Substitutions in a 77-residue minibinder against an SH3 domain-containing protein from Leptolyngbya

The target was an SH3 domain-containing protein from an unclassified Leptolyngbya, possibly represented here by a single domain.

Target sequence: MGQAVGGQRVSVDLNSINRVSGRSVDFTYYLGNDERYSQANCGNGTWTTFEDGVVHSPQSATTAEMIRLVCNGGYSNASEATYEGTHEITWVVSEPPSNVRVRPNGAVQCSIRSVQAVNVYGWEGAWAITDACGSRGYIHEGQLEAFD

Starting binder sequence: SAEVIVYVEGGETVIIRLPLPEGETTFELPVNASPRLMYAFLRIVEKILRKHGYSPEEAEAYRKEAERKVKREIAKQ

Structure prediction before any mutation:
């Protein structure tokens, strides 16, 4: 269990504070009993709750203190190497079934039948290069959704 | 009322099975997925439901059920 910070209705799990970059820090806080997974933008002092994508600004001394605490934390012995390397776009097959092909517009190598993240190693025009079928293949950009 | 089925396959992958009028959609999320990735998937759940005629309130309810079940199954690992 992490340490509680703030007033009667806001607390922060101090063990959840994880710096993604110099300005972006992941953290979990509680509003009453509601658990909120969030990312702070320490450049402007806001945070975005992942559940709904809503951007919040501090409306009280308590939430201002929360963001100051979060933005001063999250440094770890691996943070620079890790978060610089994990900063990339996540590509997700969002509306299966989605064909992966041996060449752009070529024969189907396999069909992805679930929403799942896939590795993207590069692009040839509108075709992402992926290993989703177990070997090099091509999936059309219209089958992917980017998450950053 | 929602029939979202969630389980872990092979100790490594959370499977979410989302029933839709036209057929079931399956999601595969790593057990060790970051909260960012988990909530990205949950927003896709809501988006798919909205596309298939569910109201915003219904889609949110299914997403919250999926979220609860995913957290529960990950915690069992």
């Amino acid at each position: 269990m992490g340490q509680a910070v703030g007033g009667q209705r806001v607390s922060v799990d101090l063990n959840s504070i994880n710096r993604v970059s110099g300005r972006s820090v992941d953290f979990t806080y509680y509003l009453g009993n509601d658990e909120r997974y969030s990312q702070a933008n320490c450049g402007n002092g806001t945070w975005t709750t992942f559940e709904d994508g809503v951007v919040h600004s501090p409306q009280s001394a308590t939430t201002a203190e929360m963001i100051r605490l979060v933005c001063n934390g999250g440094y770890s012995n691996a943070s620079e190497a890790t978060y610089e390397g994990t900063h990339e776009i996540t590509w997700v097959v969002s509306e299966p079934p989605s064909n992966v092909r041996v060449r752009p517009n070529g024969a189907v190598q396999c069909s992805i039948r679930s929403v799942q993240a896939v590795n993207v190693y590069g692009w040839e025009g509108a075709w992402a290069i992926t290993d989703a079928c177990g070997s090099r293949g091509y999936i059309h950009e219209g089958q992917l959704e980017a998450f950053d | 009322s929602a029939e979202v089925i969630v389980y872990v396959e092979g100790g490594e992958t959370v499977i979410i099975r989302l029933p839709l009028p036209e057929g079931e959609t399956t999601f595969e999320l790593p057990v060790n997925a970051s909260p960012r990735l988990m909530y990205a998937f949950l927003r896709i759940v809501e988006k798919i439901l909205r596309k298939h005629g569910y109201s915003p309130e219904e889609a949110e309810a299914y997403r919250k059920e999926a979220e609860r079940k995913v957290k529960r199954e990950i915690a069992k690992q």

All structures and binding outcomes described here were computed from modelled interfaces; none was measured.

The first trial made the swap F41S in the starting design, which served as the first template. Phe41 sat on the binder's first helix and packed against target Val92, Val115 and Gln116. Once F41S was in the sequence, predicted affinity was far lower, and the template stayed as it was. The model gave no reliable placement for the variant, so its new contacts could not be read. A likely reason is that serine, small and polar, could not replace the greasy aromatic surface that had covered the two target valines.

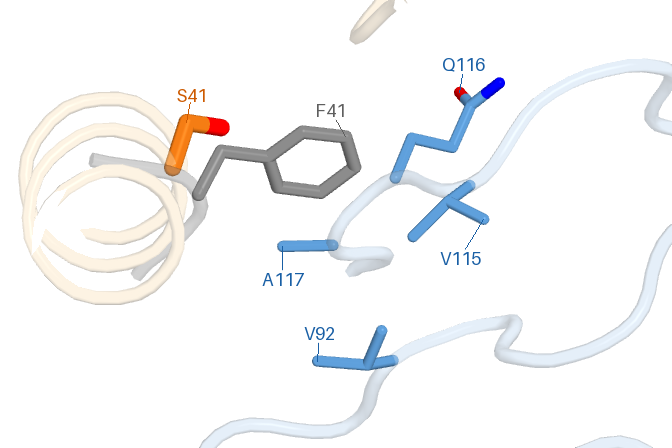
Close-up of F41S, with the old side chain in gray, the new one in orange and target residues Val92, Val115, Gln116 and Ala117 in blue. Each close-up shows one of several predicted models, with close polar atoms joined by dashes; the discussion ignores those that don't recur across predictions.

The next trial paired F41W with K64E. Binder Phe41 made the contacts just described, while Lys64, on the second helix, only skirted target Glu51. Carrying F41W and K64E, the binder was predicted to bind far worse than the template, which was retained. No trustworthy pose emerged. Tryptophan is bulkier than phenylalanine, and K64E exchanged a positive charge for a negative one near an acidic target residue; either could have contributed, and the trial could not separate them.

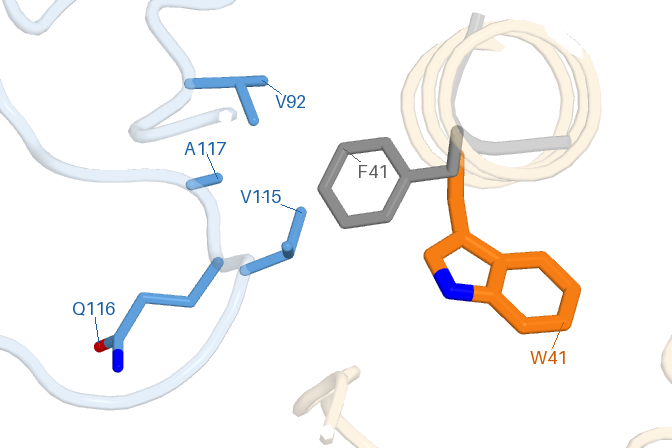
Close-up of F41W, with target residues Val92, Val115, Gln116 and Ala117.

The third trial was E28T, on the binder's third strand. Glu28 hydrogen-bonded to target Ser114 and packed against it, and its backbone paired with the backbone of target Val115. It would seem from the modelling that E28T left affinity for the target lower, so the template did not change. The variant's interface was too uncertain to interpret. Threonine is shorter than glutamate and uncharged, and may have been a poorer partner for Ser114.

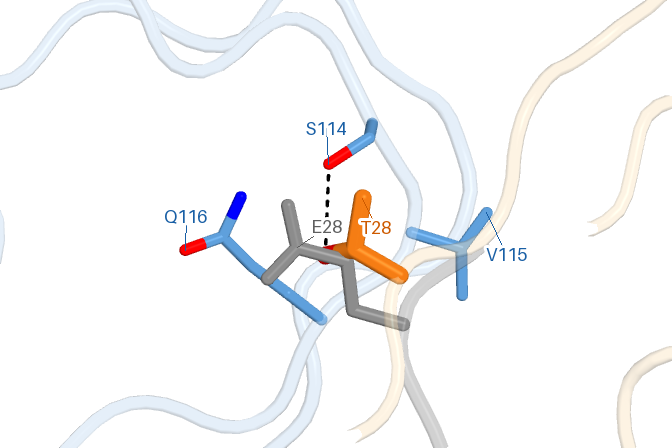
Close-up of E28T, with target residues Ser114, Val115 and Gln116.

Two swaps came together in the fourth trial, F27M and R36Y. Phe27, on the third strand, packed on target Val115. Arg36, on the first helix, hydrogen-bonded to target Gln39 and to the backbone of target Asp148, and lay against target Phe50. Variant F27M with R36Y, scored against the target: a predicted loss in affinity. The template was kept. With no dependable pose, the new contacts remained unknown. One swap removed an aromatic ring and the other a positive charge, and the loss could not be assigned to either.

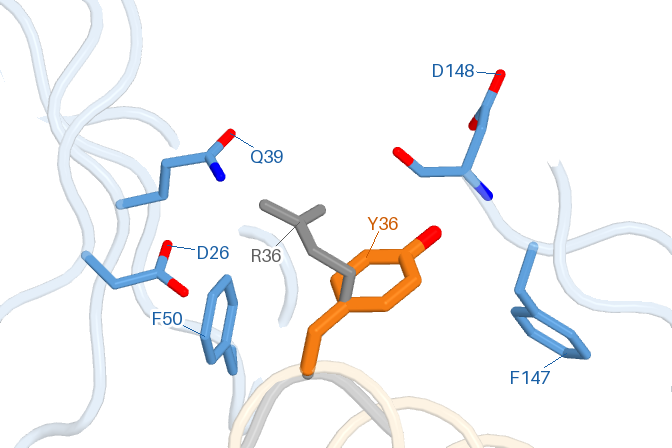
Close-up of R36Y laid onto the earlier design's pose, with target residues Asp26, Gln39, Phe50, Phe147 and Asp148.

The fifth trial was A40F. Ala40, on the first helix, packed on target Phe147. Once A40F was in the sequence, predicted affinity was far higher, and this variant became the new template. Phe40 reached target Val92 as well as Phe147. Binder Arg36 and Leu37 now also packed on Phe147, while binder Ile44 no longer did. The larger aromatic side chain probably buried more of the target's nonpolar surface than alanine's methyl group could.

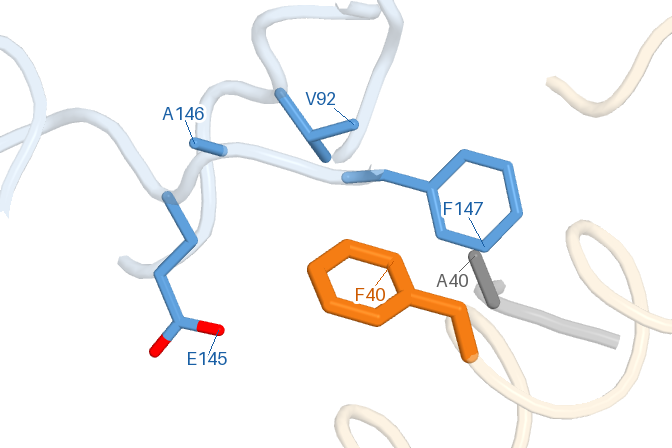
Close-up of A40F, with target residues Val92, Glu145, Ala146 and Phe147.

The same position was then changed again, with F40G. In the new template, binder Phe40 packed on target Val92 and Phe147. Carrying F40G, the binder was predicted to bind worse than the template, so Phe40 was retained. Gly40 made only marginal contact with target Phe147. Binder Arg36 and Leu37 lost their packing there; Arg36 moved against target Asp148, and binder Ile44 regained Phe147. Glycine has no side chain with which to fill the space, which probably accounts for the loss.

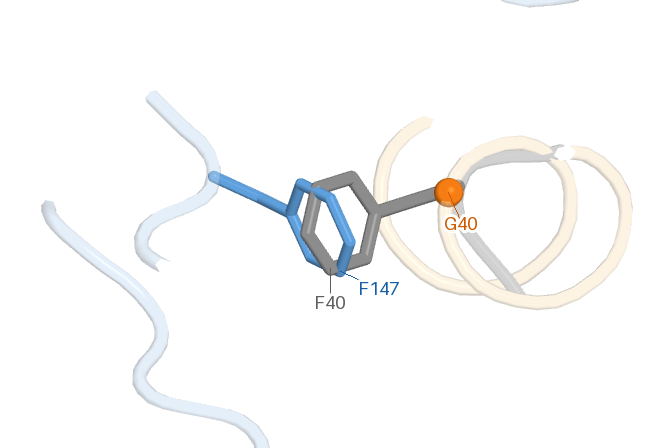
Close-up of F40G, with the old binder laid onto the new pose and target residue Phe147.

The seventh trial was F41A. Binder Phe41 still packed on target Val92, Val115 and Gln116. It would seem from the predictions that F41A left affinity for the target far lower, and the template stood. The interface was not confidently modelled. Alanine is nonpolar but small, so the likely cause was lost contact area, which could also have contributed to the failure of serine here.

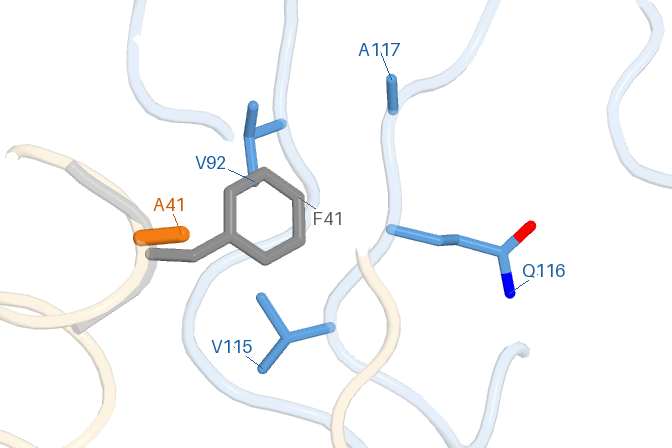
Close-up of F41A laid onto the earlier design's pose, with target residues Val92, Val115, Gln116 and Ala117.

The eighth trial returned to the third strand with E28Y. Glu28 kept its hydrogen bond to target Ser114, its packing there and its backbone pairing with target Val115. Variant E28Y, scored against the target: a large predicted loss in affinity. The template was unchanged. The model could not place the variant with confidence. Tyrosine is bulky and lacks glutamate's negative charge; like threonine, it was probably a poor stand-in beside Ser114.

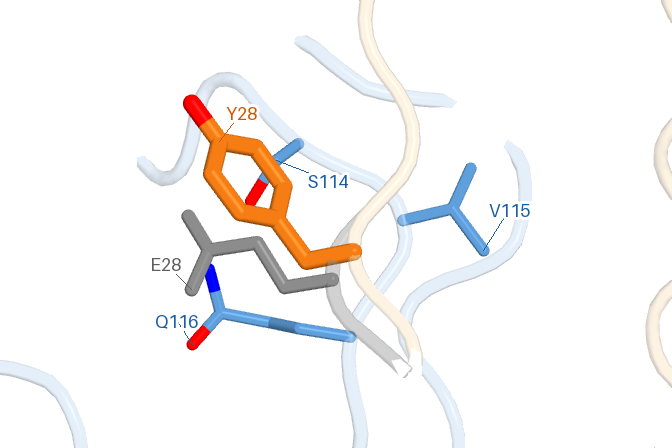
Close-up of E28Y laid onto the earlier design's pose, with target residues Ser114, Val115 and Gln116.

The ninth trial was L37N, on the first helix, where Leu37 packed on target Phe147. Once L37N was in the sequence, predicted affinity was far lower, and Leu37 stayed in the template. No firm contacts could be assigned to Asn37. Its polar side chain was probably a poor match for an aromatic target residue.

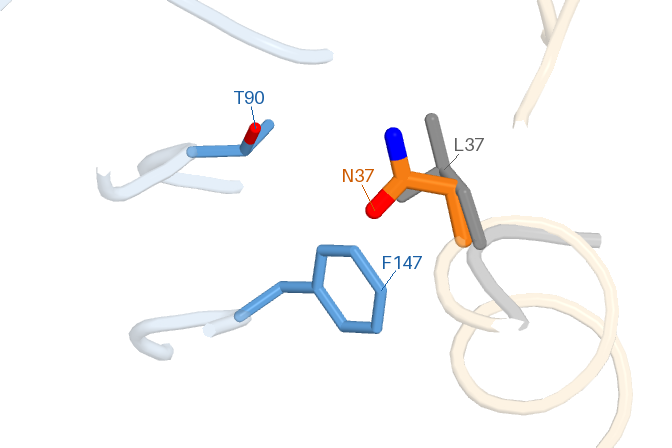
Close-up of L37N laid onto the earlier design's pose, with target residues Thr90 and Phe147.

The tenth trial combined T26I and L37F. Thr26, on the third strand, packed on target Ser114 and paired backbone to backbone with target Val115; Leu37 packed on target Phe147. Carrying T26I and L37F, the binder was predicted to bind better than the template, and both swaps were carried forward. Ile26 kept the contacts of Thr26. Phe37 packed on target Thr90, Val92 and Phe147, and binder Phe40 gained target Ala146, although binder Lys47 lost a salt bridge with target Glu95. The wider reach of Phe37 offers a plausible reason, but the pair was not tested apart.

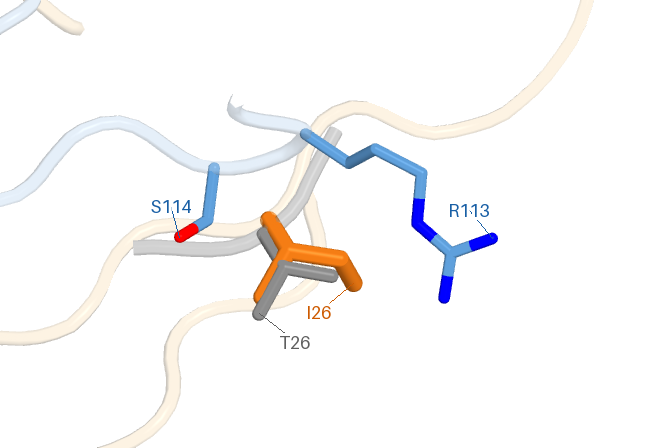
Close-up of T26I, with target residues Arg113 and Ser114.

The eleventh trial was G10N, in a binder loop where Gly10 had no steady contact with the target. It would seem from the modelling that G10N left affinity for the target about where it was, and the template was not replaced. Asn10 made no steady contact either, which fits the small effect.

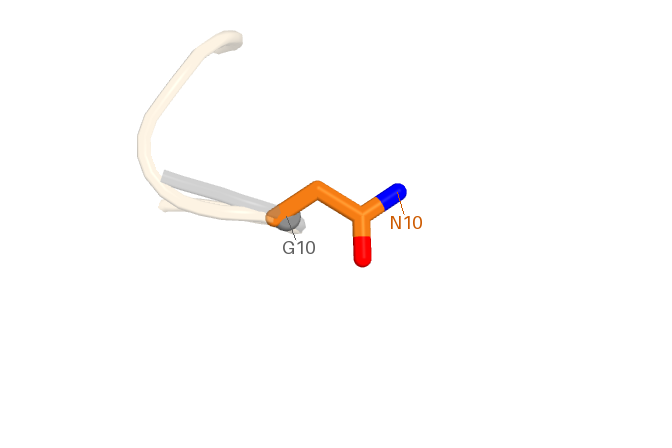
Close-up of G10N, with the old binder laid onto the new pose and no target residue near enough to be drawn.

The twelfth trial was F40I. In the current template, binder Phe40 packed on target Val92, Glu145, Ala146 and Phe147. Variant F40I, scored against the target: a large predicted loss in affinity. Phe40 was kept. The binder shifted in its modelled pose, and Ile40 packed on target Thr90 and Phe147. Binder Phe37 gave up target Val92 and Phe147 for Ala117, while binder Arg36 gained a hydrogen bond to target Thr90. Isoleucine is nonpolar but has no aromatic ring, so greasiness alone was apparently not enough.

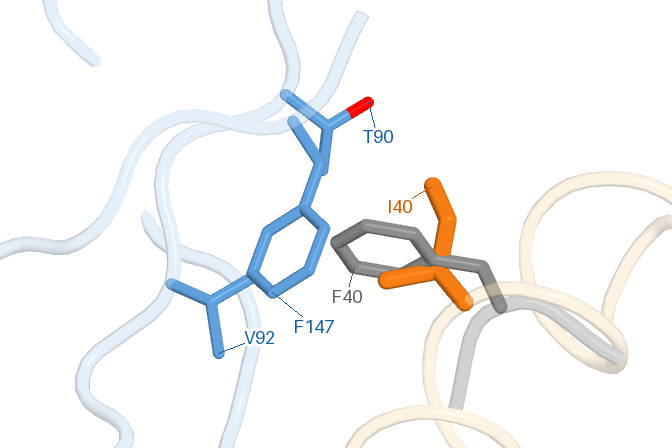
Close-up of F40I, with the old binder laid onto the new pose and target residues Thr90, Val92 and Phe147.

The thirteenth trial joined R36N with F40Y. Arg36 packed on target Phe147 and hydrogen-bonded to the backbone of target Asp148; Phe40 held its four target contacts. Once R36N and F40Y were in the sequence, predicted affinity was far lower, and the template remained. The variant had no pose worth reading. R36N removed a long, positively charged side chain, and F40Y added a polar hydroxyl to a largely nonpolar contact; their shares in the loss are unknown.

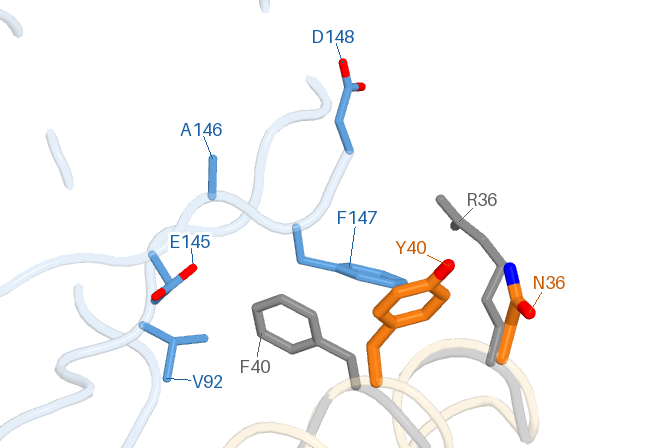
Close-up of F40Y and R36N laid onto the earlier design's pose, with target residues Val92, Glu145, Ala146, Phe147 and Asp148.

The fourteenth trial was V45F. Val45 lay on the first helix but had no steady contact with the target. Carrying V45F, the binder was predicted to bind better than the template, and it became the new one. Phe45 made no steady target contact either, so the contacts do not explain the gain.

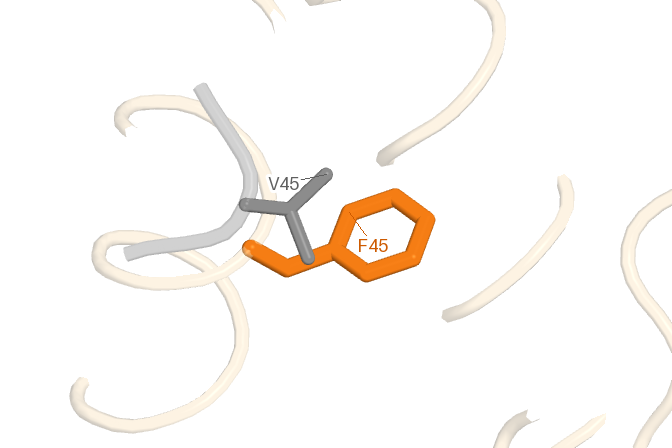
Close-up of V45F, with no target residue near enough to be drawn.

The fifteenth trial was I48V, also on the first helix, where Ile48 made only slight contact with target Ser94 and Val115. It would seem from the predictions that I48V left affinity for the target roughly where it was, and Ile48 stayed. Val48 kept a faint contact with Ser94 alone, while binder Ile44 gained packing on target Glu145. A small trim at the interface's edge probably mattered little.

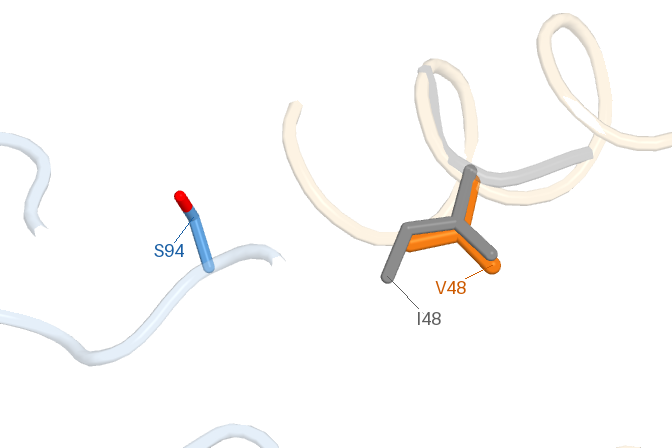
Close-up of I48V, with the old binder laid onto the new pose and target residue Ser94.

The sixteenth trial was F40Q, replacing the side chain that packed on target Val92, Glu145, Ala146 and Phe147. Variant F40Q, scored against the target: a large predicted loss in affinity. The template held. Gln40 kept only Phe147. Binder Arg36 formed a salt bridge with target Asp148, and binder Phe41 and Ile44 turned to Phe147, but these gains evidently did not compensate. Glutamine is polar and has no ring, a likely handicap here.

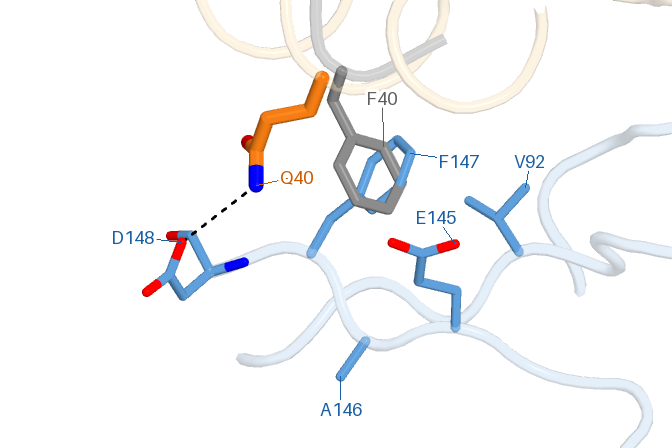
Close-up of F40Q, with target residues Val92, Glu145, Ala146, Phe147 and Asp148.

The seventeenth trial was F41Q, at the residue packing on target Val92, Val115 and Gln116. Once F41Q was in the sequence, predicted affinity was far lower, and Phe41 was retained. The modelled interface was again unreliable. Glutamine has more length than serine or alanine, but its polar end probably suited the two valines poorly.

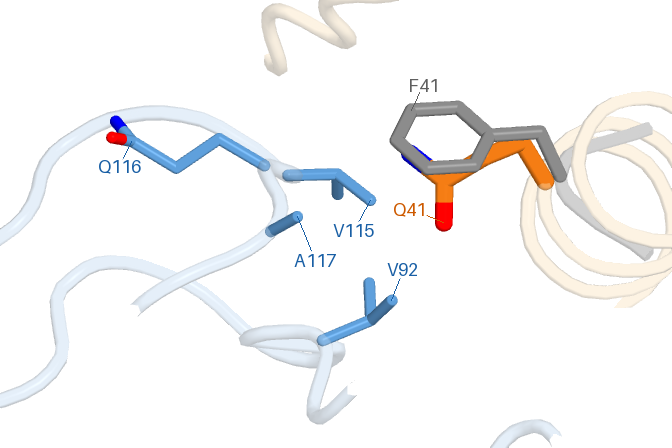
Close-up of F41Q laid onto the earlier design's pose, with target residues Val92, Val115, Gln116 and Ala117.

The eighteenth trial paired I26F with I44V. Ile26 packed on target Ser114 and paired backbone to backbone with target Val115; Ile44, on the first helix, packed on target Ser94 and Val115. Carrying I26F and I44V, the binder was predicted to bind worse than the template, which was left unaltered. Phe26 kept the old contacts and added target Arg113, and Val44 kept both of its own. The listed contacts therefore do not explain the loss, nor show which swap caused it.

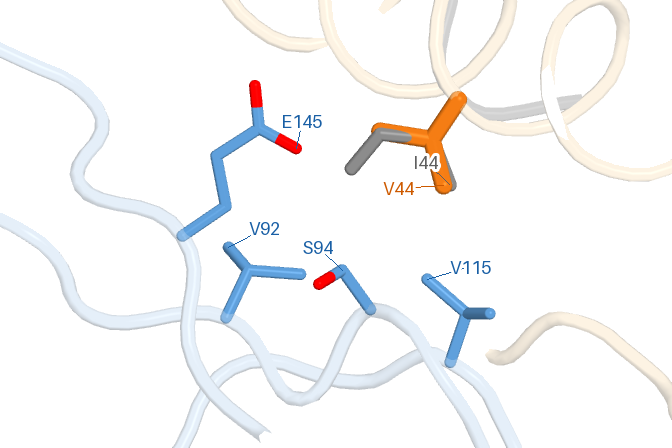
Close-up of I44V, with target residues Val92, Ser94, Val115 and Glu145.

The best design overall was the template left after V45F. It carried T26I, L37F, A40F and V45F, and was predicted to bind far better than the starting design.

Final binder sequence: SAEVIVYVEGGETVIIRLPLPEGETIFELPVNASPRFMYFFLRIFEKILRKHGYSPEEAEAYRKEAERKVKREIAKQ

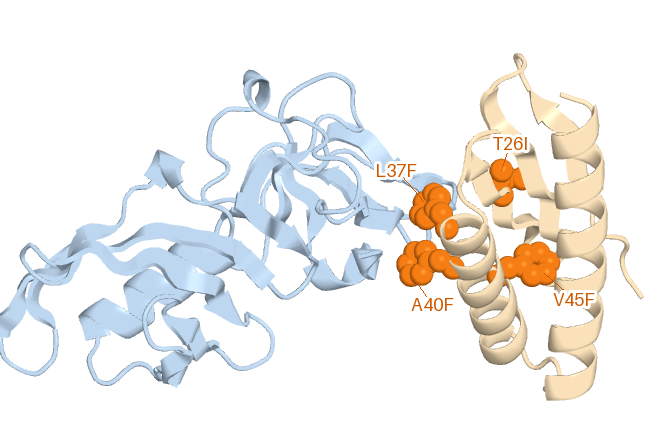
The whole final complex, with the target in pale blue, the binder in pale orange and the side chains that differ from the start as orange spheres.

Taken together, the predictions favored a binder whose first helix presents aromatic side chains to the target's nonpolar patch around Val92, Val115 and Phe147. Position 41 called for phenylalanine: serine, alanine and glutamine each cost a great deal, and tryptophan failed too, though alongside K64E. Position 40 also favored phenylalanine over alanine, glycine, isoleucine and glutamine; tyrosine was tried only with R36N, so its own effect stays open. At position 37 the predictions disfavored asparagine, and phenylalanine did well in company with T26I. On the third strand, glutamate at position 28, beside target Ser114, was preferred to threonine or tyrosine. Isoleucine at position 26 belonged to a favorable pair, but its own share is unknown. Phe27, Arg36 and Ile44 made target contacts worth keeping, although they were changed only in pairs. Lys47 and Lys51 formed salt bridges with target Glu145 and Glu95 in the final model, and keeping these positive charges seems prudent, though neither was tested. What the predictions advise against is placing small or polar side chains at positions 40 and 41, or asparagine at 37. The gain from V45F is a reminder that a position without steady target contact can still matter, for reasons the contacts do not reveal.